The starting design is a 69-residue minibinder set against a C-type lysozyme inhibitor domain-containing protein from Moraxella lincolnii.

Target: MKNLTKLIIATPAVALLAACATTPPVATTVGQIESFTCENDANVNAQYATNGDWANLTITMPELGLDNQAVTLKNAVTASGMRFVNDTNPNSTYEWHTKGDIGILSIVATDGNEYSVSCQK

Starting binder: SRSRFSKKNLKKFKKKKKELKKRLKKAGGAAAARIAKELRQFEELLEDIYEARSGGRARALRSRSRSRS

The two are predicted to dock like this:
């Protein structure tokens, strides 16, 4: 009587939750996505906080190899339109200037070069 | 903070402004009105960028002559 073949499936449980990211519930705190067509086959999809404090951009810019690159920019001082900046990386800067139906995207890349395009809806 | 937008790129967009003016001269009716609005927005945007490059304040020549209004 020796059927000790307890081939135990000692598989460590893979906890597959990293999903504590209950998304902030509030889609109503952002505006609609605005789509801009830009020079040099670039495009920008912009979504603004309704209070104007930030913008979420999705950037396609072949010159820089950007393909649907997401960047969050913060409101910055400007005279009449809107200006948003991301400079949290000391080696690169994103600027988005917009007024009405047009915008200008400027990126200082990590190579120190500036890339800029004009955009319109 | 100050914009890192270069003078060279400002000049590029000033040329684009001139092209827009040429298109306005050829347009009529509703298209002309639309292009005129676009041009106005573009001019204001360039002015905003110009001010952002100088630290967010009007240039020195503007700050004195326009402080009284």
């Amino acid at each position: 009587m020796k059927n000790l073949t307890k081939l135990i499936i000692a598989t460590p449980a893979v906890a597959l939750l990293a999903a504590c990211a209950t998304t902030p519930p509030v889609a109503t705190t952002v505006g609609q996505i605005e789509s801009f067509t830009c020079e040099n086959d670039a495009n920008v999809n912009a979504q603004y906080a309704t209070n104007g404090d930030w913008a979420n951009l999705t950037i396609t810019m072949p010159e820089l190899g950007l393909d649907n690159q997401a960047v969050t920019l913060k409101n910055a001082v400007t005279a009449s339109g809107m200006r948003f900046v991301n400079d949290t990386n000391p080696n690169s800067t994103y600027e988005w200037h917009t007024k009405g139906d047009i915008g200008i995207l400027s990126i200082v890349a990590t190579d120190g070069n500036e890339y800029s395009v004009s955009c319109q809806k | 903070s100050r914009s890192r937008f270069s003078k060279k790129n400002l000049k590029k967009f000033k040329k684009k402004k001139k092209e827009l003016k040429k298109r306005l001269k050829k347009a009529g009716g509703a298209a002309a009105a639309r292009i005129a609005k676009e041009l106005r927005q573009f001019e204001e945007l360039l002015e905003d960028i110009y001010e952002a490059r100088s630290g967010g304040r009007a240039r020195a020549l503007r700050s004195r002559s326009r402080s009284r209004s």

The binder's opening loop and first helix lie along target strands bearing Glu95, Ile104 and Ser116. Its second helix crosses target His97, Lys99 and Ile102 and reaches the loop around Ser80. All structures and binding outcomes here are computed, with no experiments behind them. Substitutions are always in the binder, and each trial is compared with the current lead, initially the starting design.

## Trial 1

Should arginine 4 to glutamate, with phenylalanine 42 to valine, count as a gain in binding?

Prediction: No, it loses binding heavily.

In the lead, loop residue Arg4 contacts target Thr93, Glu95 and Val108, while Phe42 in the second helix rests on target Ile102. The variant finds no reliable placement. Negative charge near Glu95 or reduced hydrophobic cover could each be responsible.

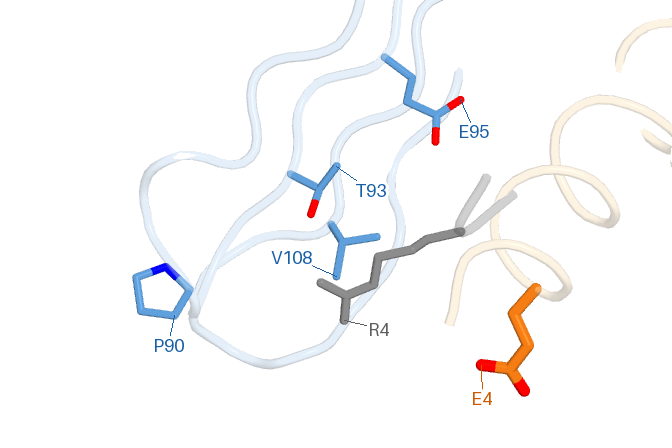
Arginine 4 to glutamate, overlaid on the lead's pose near target Thr93, Glu95 and Val108, with the old side chain gray, the new orange and target residues blue. The close-ups each come from a single predicted structure, whose polar contacts are dashed; a bond that most other predictions lack is treated as absent in the text.

## Trial 2

Do glutamate 38 to asparagine and glutamine 41 to glutamate bring stronger binding?

Prediction: Yes, stronger binding results, and this becomes the current lead.

In the second helix, Asn38 settles against target Ile102, which Glu38 only grazed. Glu41 keeps glutamine's contacts and adds target Lys99. That positive neighbor may offset repulsion from target Asp101, though neither substitution can be credited alone.

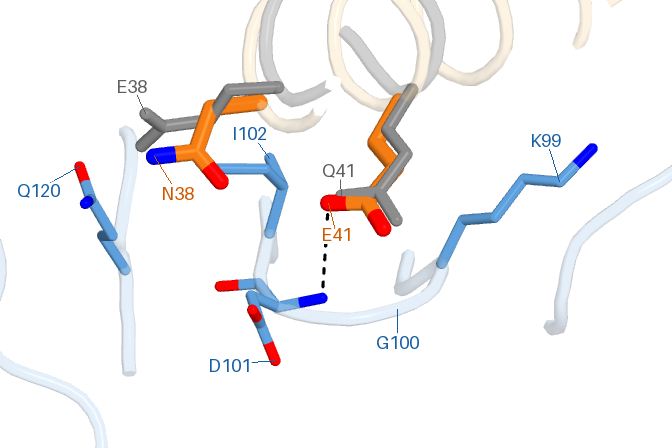
Glutamate 38 to asparagine and glutamine 41 to glutamate, with target Lys99, Asp101 and Ile102.

## Trial 3

Only variants that improve binding are kept. Does arginine 4 to tyrosine qualify?

Prediction: It doesn't; binding drops sharply.

Tyr4 gives up target Thr93, Glu95 and Val108 and merely brushes Glu114. Binder Ser1, Ser3 and Phe5 lose contacts too, suggesting that this lead's opening loop shifts to accommodate the ring.

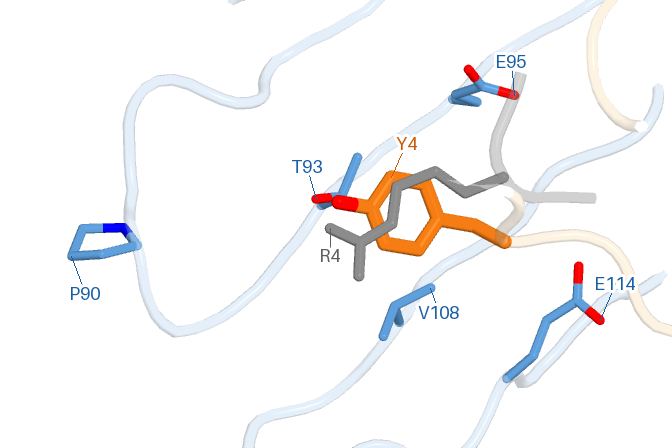
Arginine 4 to tyrosine, with target Thr93, Glu95, Val108 and Glu114.

## Trial 4

Suppose glutamate 44 and aspartate 48 both change to glutamine. Is that an upgrade?

Prediction: No, a large downgrade in binding.

Position 44 trades its salt bridge with target Lys99 for a hydrogen bond. The longer Gln48 rearranges the bonds around target Ser80, reaching Thr78 and His97 but releasing Gly81. The binder's opening loop also loses hydrogen bonds, so the cause is unresolved.

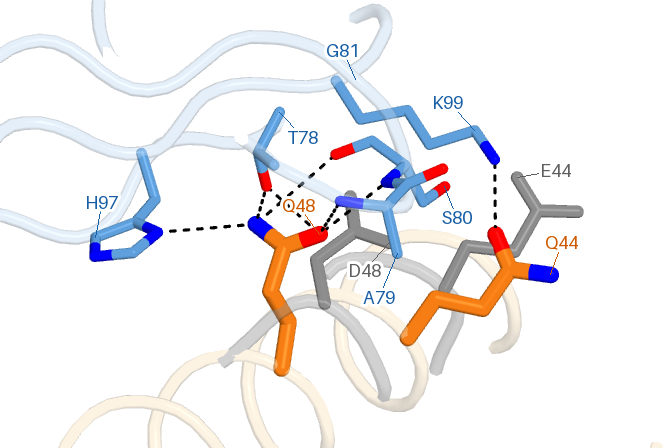
Glutamate 44 and aspartate 48 to glutamine, with target Thr78, Ser80, His97 and Lys99.

## Trial 5

Is the serine 3 to aspartate version a better binder than the current lead?

Prediction: No, it is a poorer binder.

Ser3 hydrogen-bonds to target Glu95, whereas Asp3 holds no lasting contact, and binder Ser1 and Arg4 lose bonds as well. Replacing a hydroxyl donor with a negative charge probably drives the loop away from that glutamate.

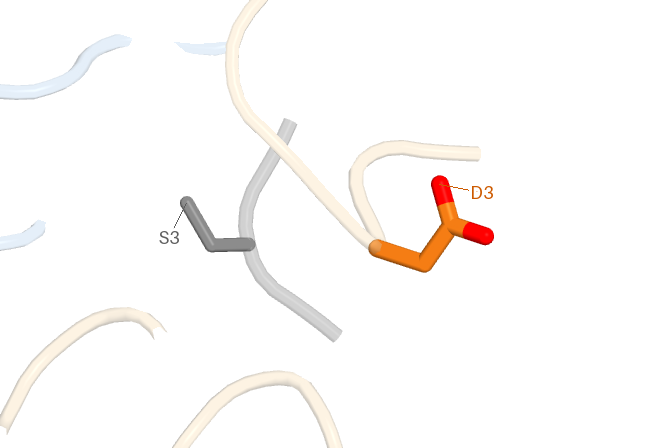
Serine 3 to aspartate, with the earlier binder overlaid on the new pose and no target residue near enough to draw.

## Trial 6

Weaker or stronger: the binder with lysine 37 to arginine and leucine 45 to lysine?

Prediction: Much weaker.

Lys37 forms a salt bridge with target Asp101, and Leu45 nestles among target His97, Lys99, Ile102 and Ile104. The variant has no dependable pose. Arginine preserves the charge, so burying lysine at 45 is the likelier, though unproven, problem.

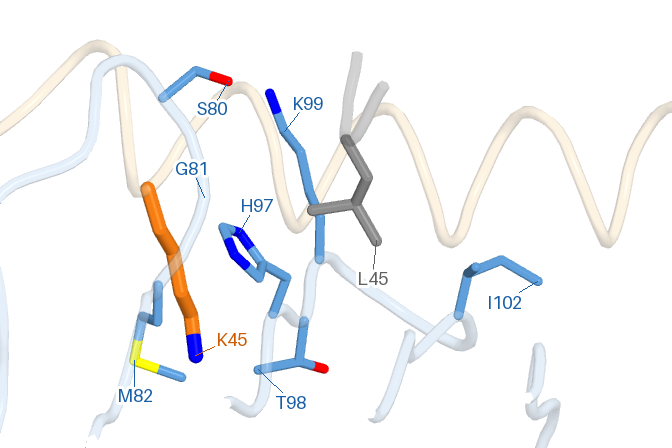
Leucine 45 to lysine, overlaid on the lead's pose near target His97, Lys99 and Ile102.

## Trial 7

Do phenylalanine 13 to tyrosine and asparagine 38 to aspartate make a gain-of-binding variant?

Prediction: No, the effect on binding is neutral.

In the first helix, Tyr13 keeps the ring's packing and adds hydrogen bonds along target Ser116 to Ser118. Asp38 stays on target Ile102 and bonds to Gln120. Binder Asn9 and Lys12 lose bonds to Ser116, perhaps canceling the gains.

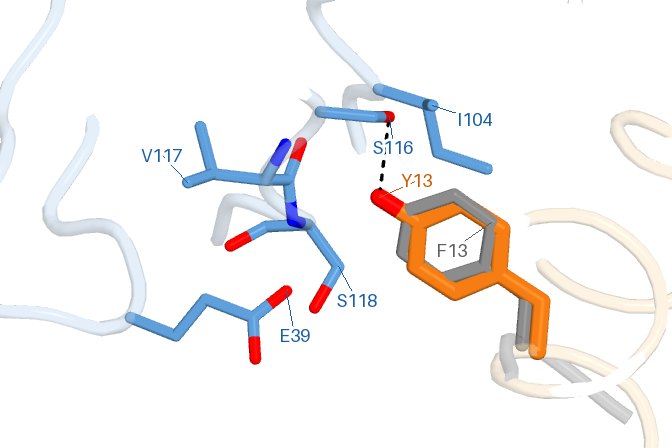
Phenylalanine 13 to tyrosine, with target Ile104, Ser116, Val117 and Ser118.

## Trial 8

Do leucine 45 to phenylalanine and isoleucine 49 to aspartate strengthen binding?

Prediction: No, binding weakens greatly.

Both original side chains cover target His97 and Ile104, and the variant cannot be placed with confidence. A bulky ring may crowd this patch, or aspartate may pay too much to shed its water.

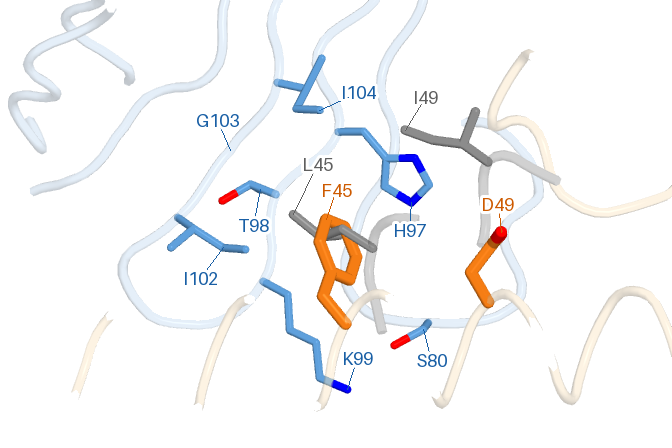
Leucine 45 to phenylalanine and isoleucine 49 to aspartate, with target His97, Ile102 and Ile104.

## Trial 9

Does phenylalanine 5 to valine qualify as an improvement?

Prediction: It qualifies; binding rises sharply, making this the current lead.

Phe5 presses on target His97, Ile104 and Ser106, while Val5 only skims the surface. Binder Lys12 gains a salt bridge with target Glu39, but that also appeared in trial 7 without net benefit. The contacts do not explain the gain; the smaller residue may let the loop sit more comfortably.

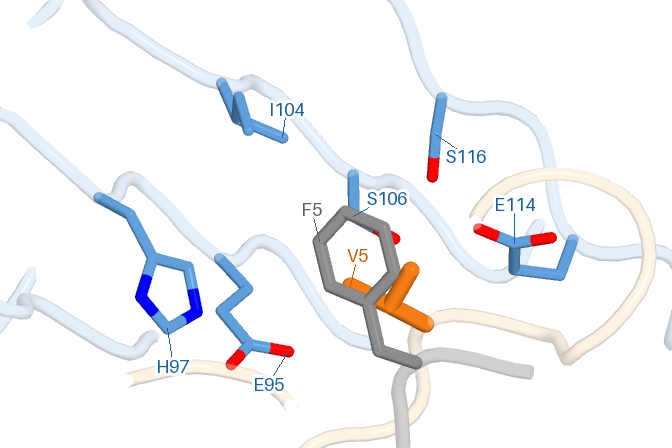
Phenylalanine 5 to valine, with target Glu95, His97, Ile104 and Ser106.

## Trial 10

Suppose we swap serine 1 to alanine and isoleucine 49 to methionine. Is that an upgrade?

Prediction: No, a steep downgrade in binding.

Ala1 loses serine's backbone bond to target Arg83. Met49 keeps target Ile104 but leaves His97, and binder Ala52 slips off Arg83. Either a looser terminus or the loss of isoleucine's branched shape could account for this.

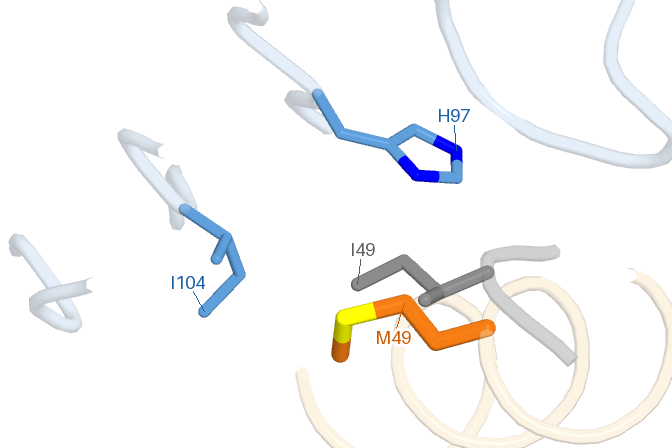
Isoleucine 49 to methionine, with target His97 and Ile104.

## Trial 11

With arginine 4 to tyrosine and aspartate 48 to alanine, is this the better binder?

Prediction: No, it is on par with the lead.

Tyr4 retains the contacts with target Glu95 and Val108, adding Thr93 and a hydrogen bond to Asp87. Ala48 still touches target Ser80 but forfeits aspartate's hydrogen bonds, which appear dispensable in this combination.

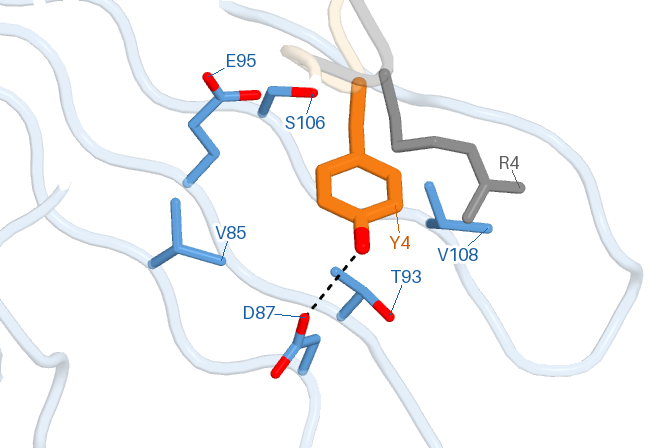
Arginine 4 to tyrosine, with target Asp87, Thr93, Glu95 and Val108.

## Trial 12

Weaker or stronger: the binder with asparagine 38 to leucine?

Prediction: Neither.

Leu38 lies on target Ile102, as asparagine does, and also touches Asp101. This position seems to accept polar and nonpolar side chains alike.

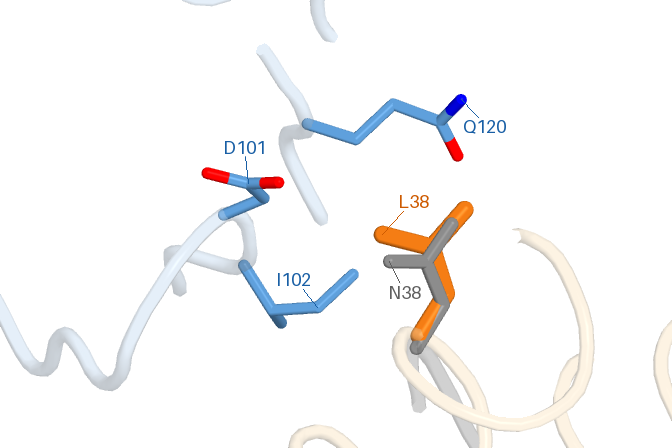
Asparagine 38 to leucine, with target Asp101, Ile102 and Gln120.

## Trial 13

On the current lead, should arginine 4 to tyrosine alone count as a gain?

Prediction: No, binding is essentially unchanged.

Tyr4 keeps the backbone bond to target Glu95 and the packing on Val108, and adds Thr93. The same substitution was costly in trial 3, when the binder still had Phe5, so neighboring Val5 apparently lets the loop accept the ring.

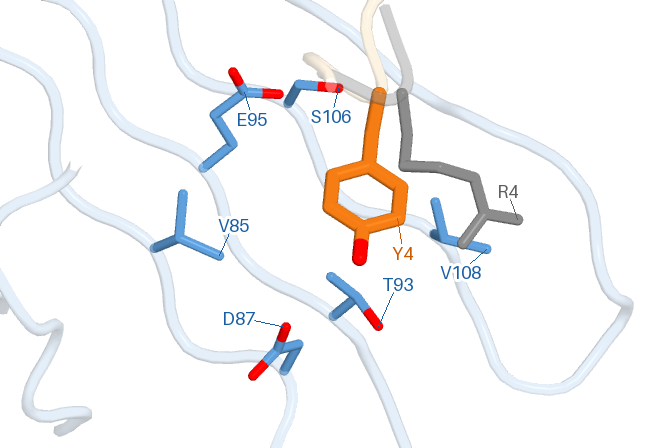
Arginine 4 to tyrosine, with target Thr93, Glu95 and Val108.

## Trial 14

Does arginine 4 to tyrosine, paired with glutamate 44 to aspartate, bring stronger binding?

Prediction: No; binding matches the lead.

Tyr4 makes the same contacts as in trial 13. Asp44, though shorter than glutamate, preserves the salt bridge with target Lys99, suggesting that either acid can reach this flexible partner.

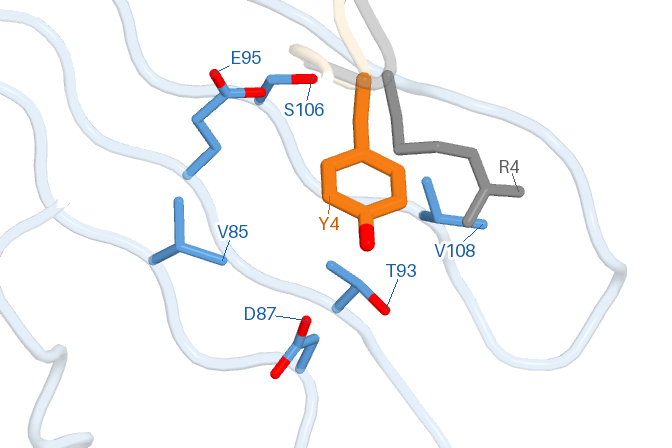
Arginine 4 to tyrosine, with target Val85, Thr93, Glu95 and Val108.

## Trial 15

Do glutamate 44 to aspartate and serine 65 to alanine qualify as an improvement?

Prediction: They don't; binding is flat.

Asp44 again pairs with target Lys99. Position 65, in the third helix, makes no lasting target contact as either residue.

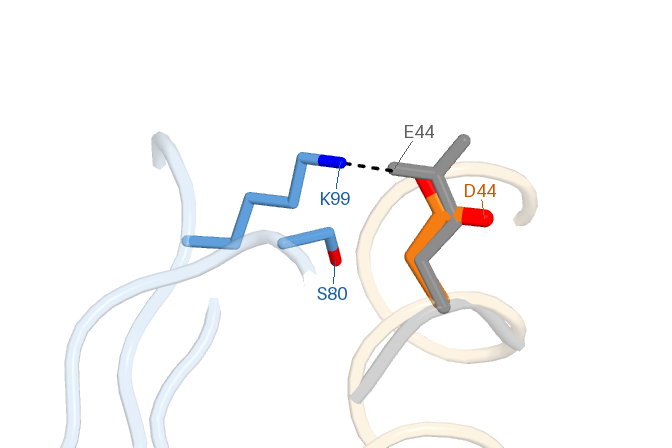
Glutamate 44 to aspartate, with target Ser80 and Lys99.

## Trial 16

Suppose we swap arginine 2 to proline. Is that an upgrade for binding?

Prediction: No, more of a wash.

Both residues only graze target Arg83, so neither the charge nor proline's stiffness seems to matter much at this loop position.

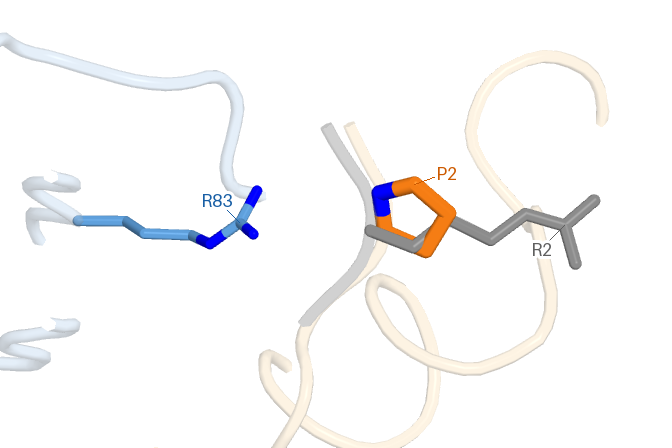
Arginine 2 to proline, with target Arg83.

## Trial 17

Is the alanine 52 to leucine version a better binder than the current lead?

Prediction: No, they are on par.

Leu52, in the second helix, keeps target Arg83 and reaches Thr78. Meanwhile binder Leu45 and Asp48 lose some contacts, which may offset the added packing.

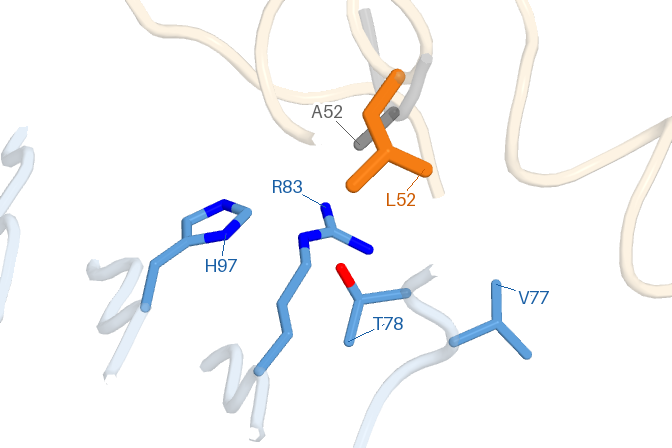
Alanine 52 to leucine, with target Thr78, Arg83 and His97.

## What this target wants

The best design comes from trial 9 and is predicted to bind far better than the start, with a confidently modelled interface. It carries phenylalanine 5 to valine, glutamate 38 to asparagine and glutamine 41 to glutamate.

Final binder: SRSRVSKKNLKKFKKKKKELKKRLKKAGGAAAARIAKNLREFEELLEDIYEARSGGRARALRSRSRSRS

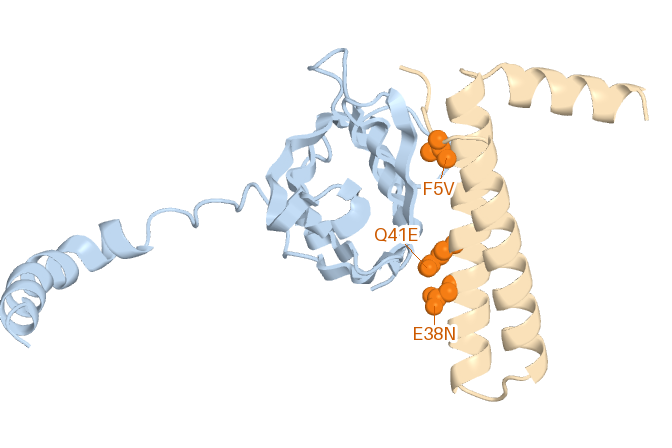
The final complex, with the target pale blue, the binder pale orange and side chains that differ from the start as orange spheres.

The predictions favor a hydrophobic center, with binder Phe42, Leu45 and Ile49 covering target His97, Ile102 and Ile104, and an aromatic ring at 13 along target Ser116 to Ser118. Every variant altering 42, 45 or 49 fares much worse, though each includes another substitution. Around that center, the favored designs place acids at binder 41 and 44 beside target Lys99, and lysines at 12, 16 and 37 facing target Glu39 and Asp101.

In the binder's opening loop, the predictions favor valine over phenylalanine at 5 and a hydroxyl at 3 for target Glu95. Ser1 is worth retaining, and position 4 takes arginine or, beside Val5, tyrosine. Positions 2, 38, 52 and 65 tolerate the alternatives tried on the final design, as does 48 with alanine. The predictions argue against negative charge near target Glu95, charged residues in the hydrophobic center, and assuming that extra contacts mean stronger binding.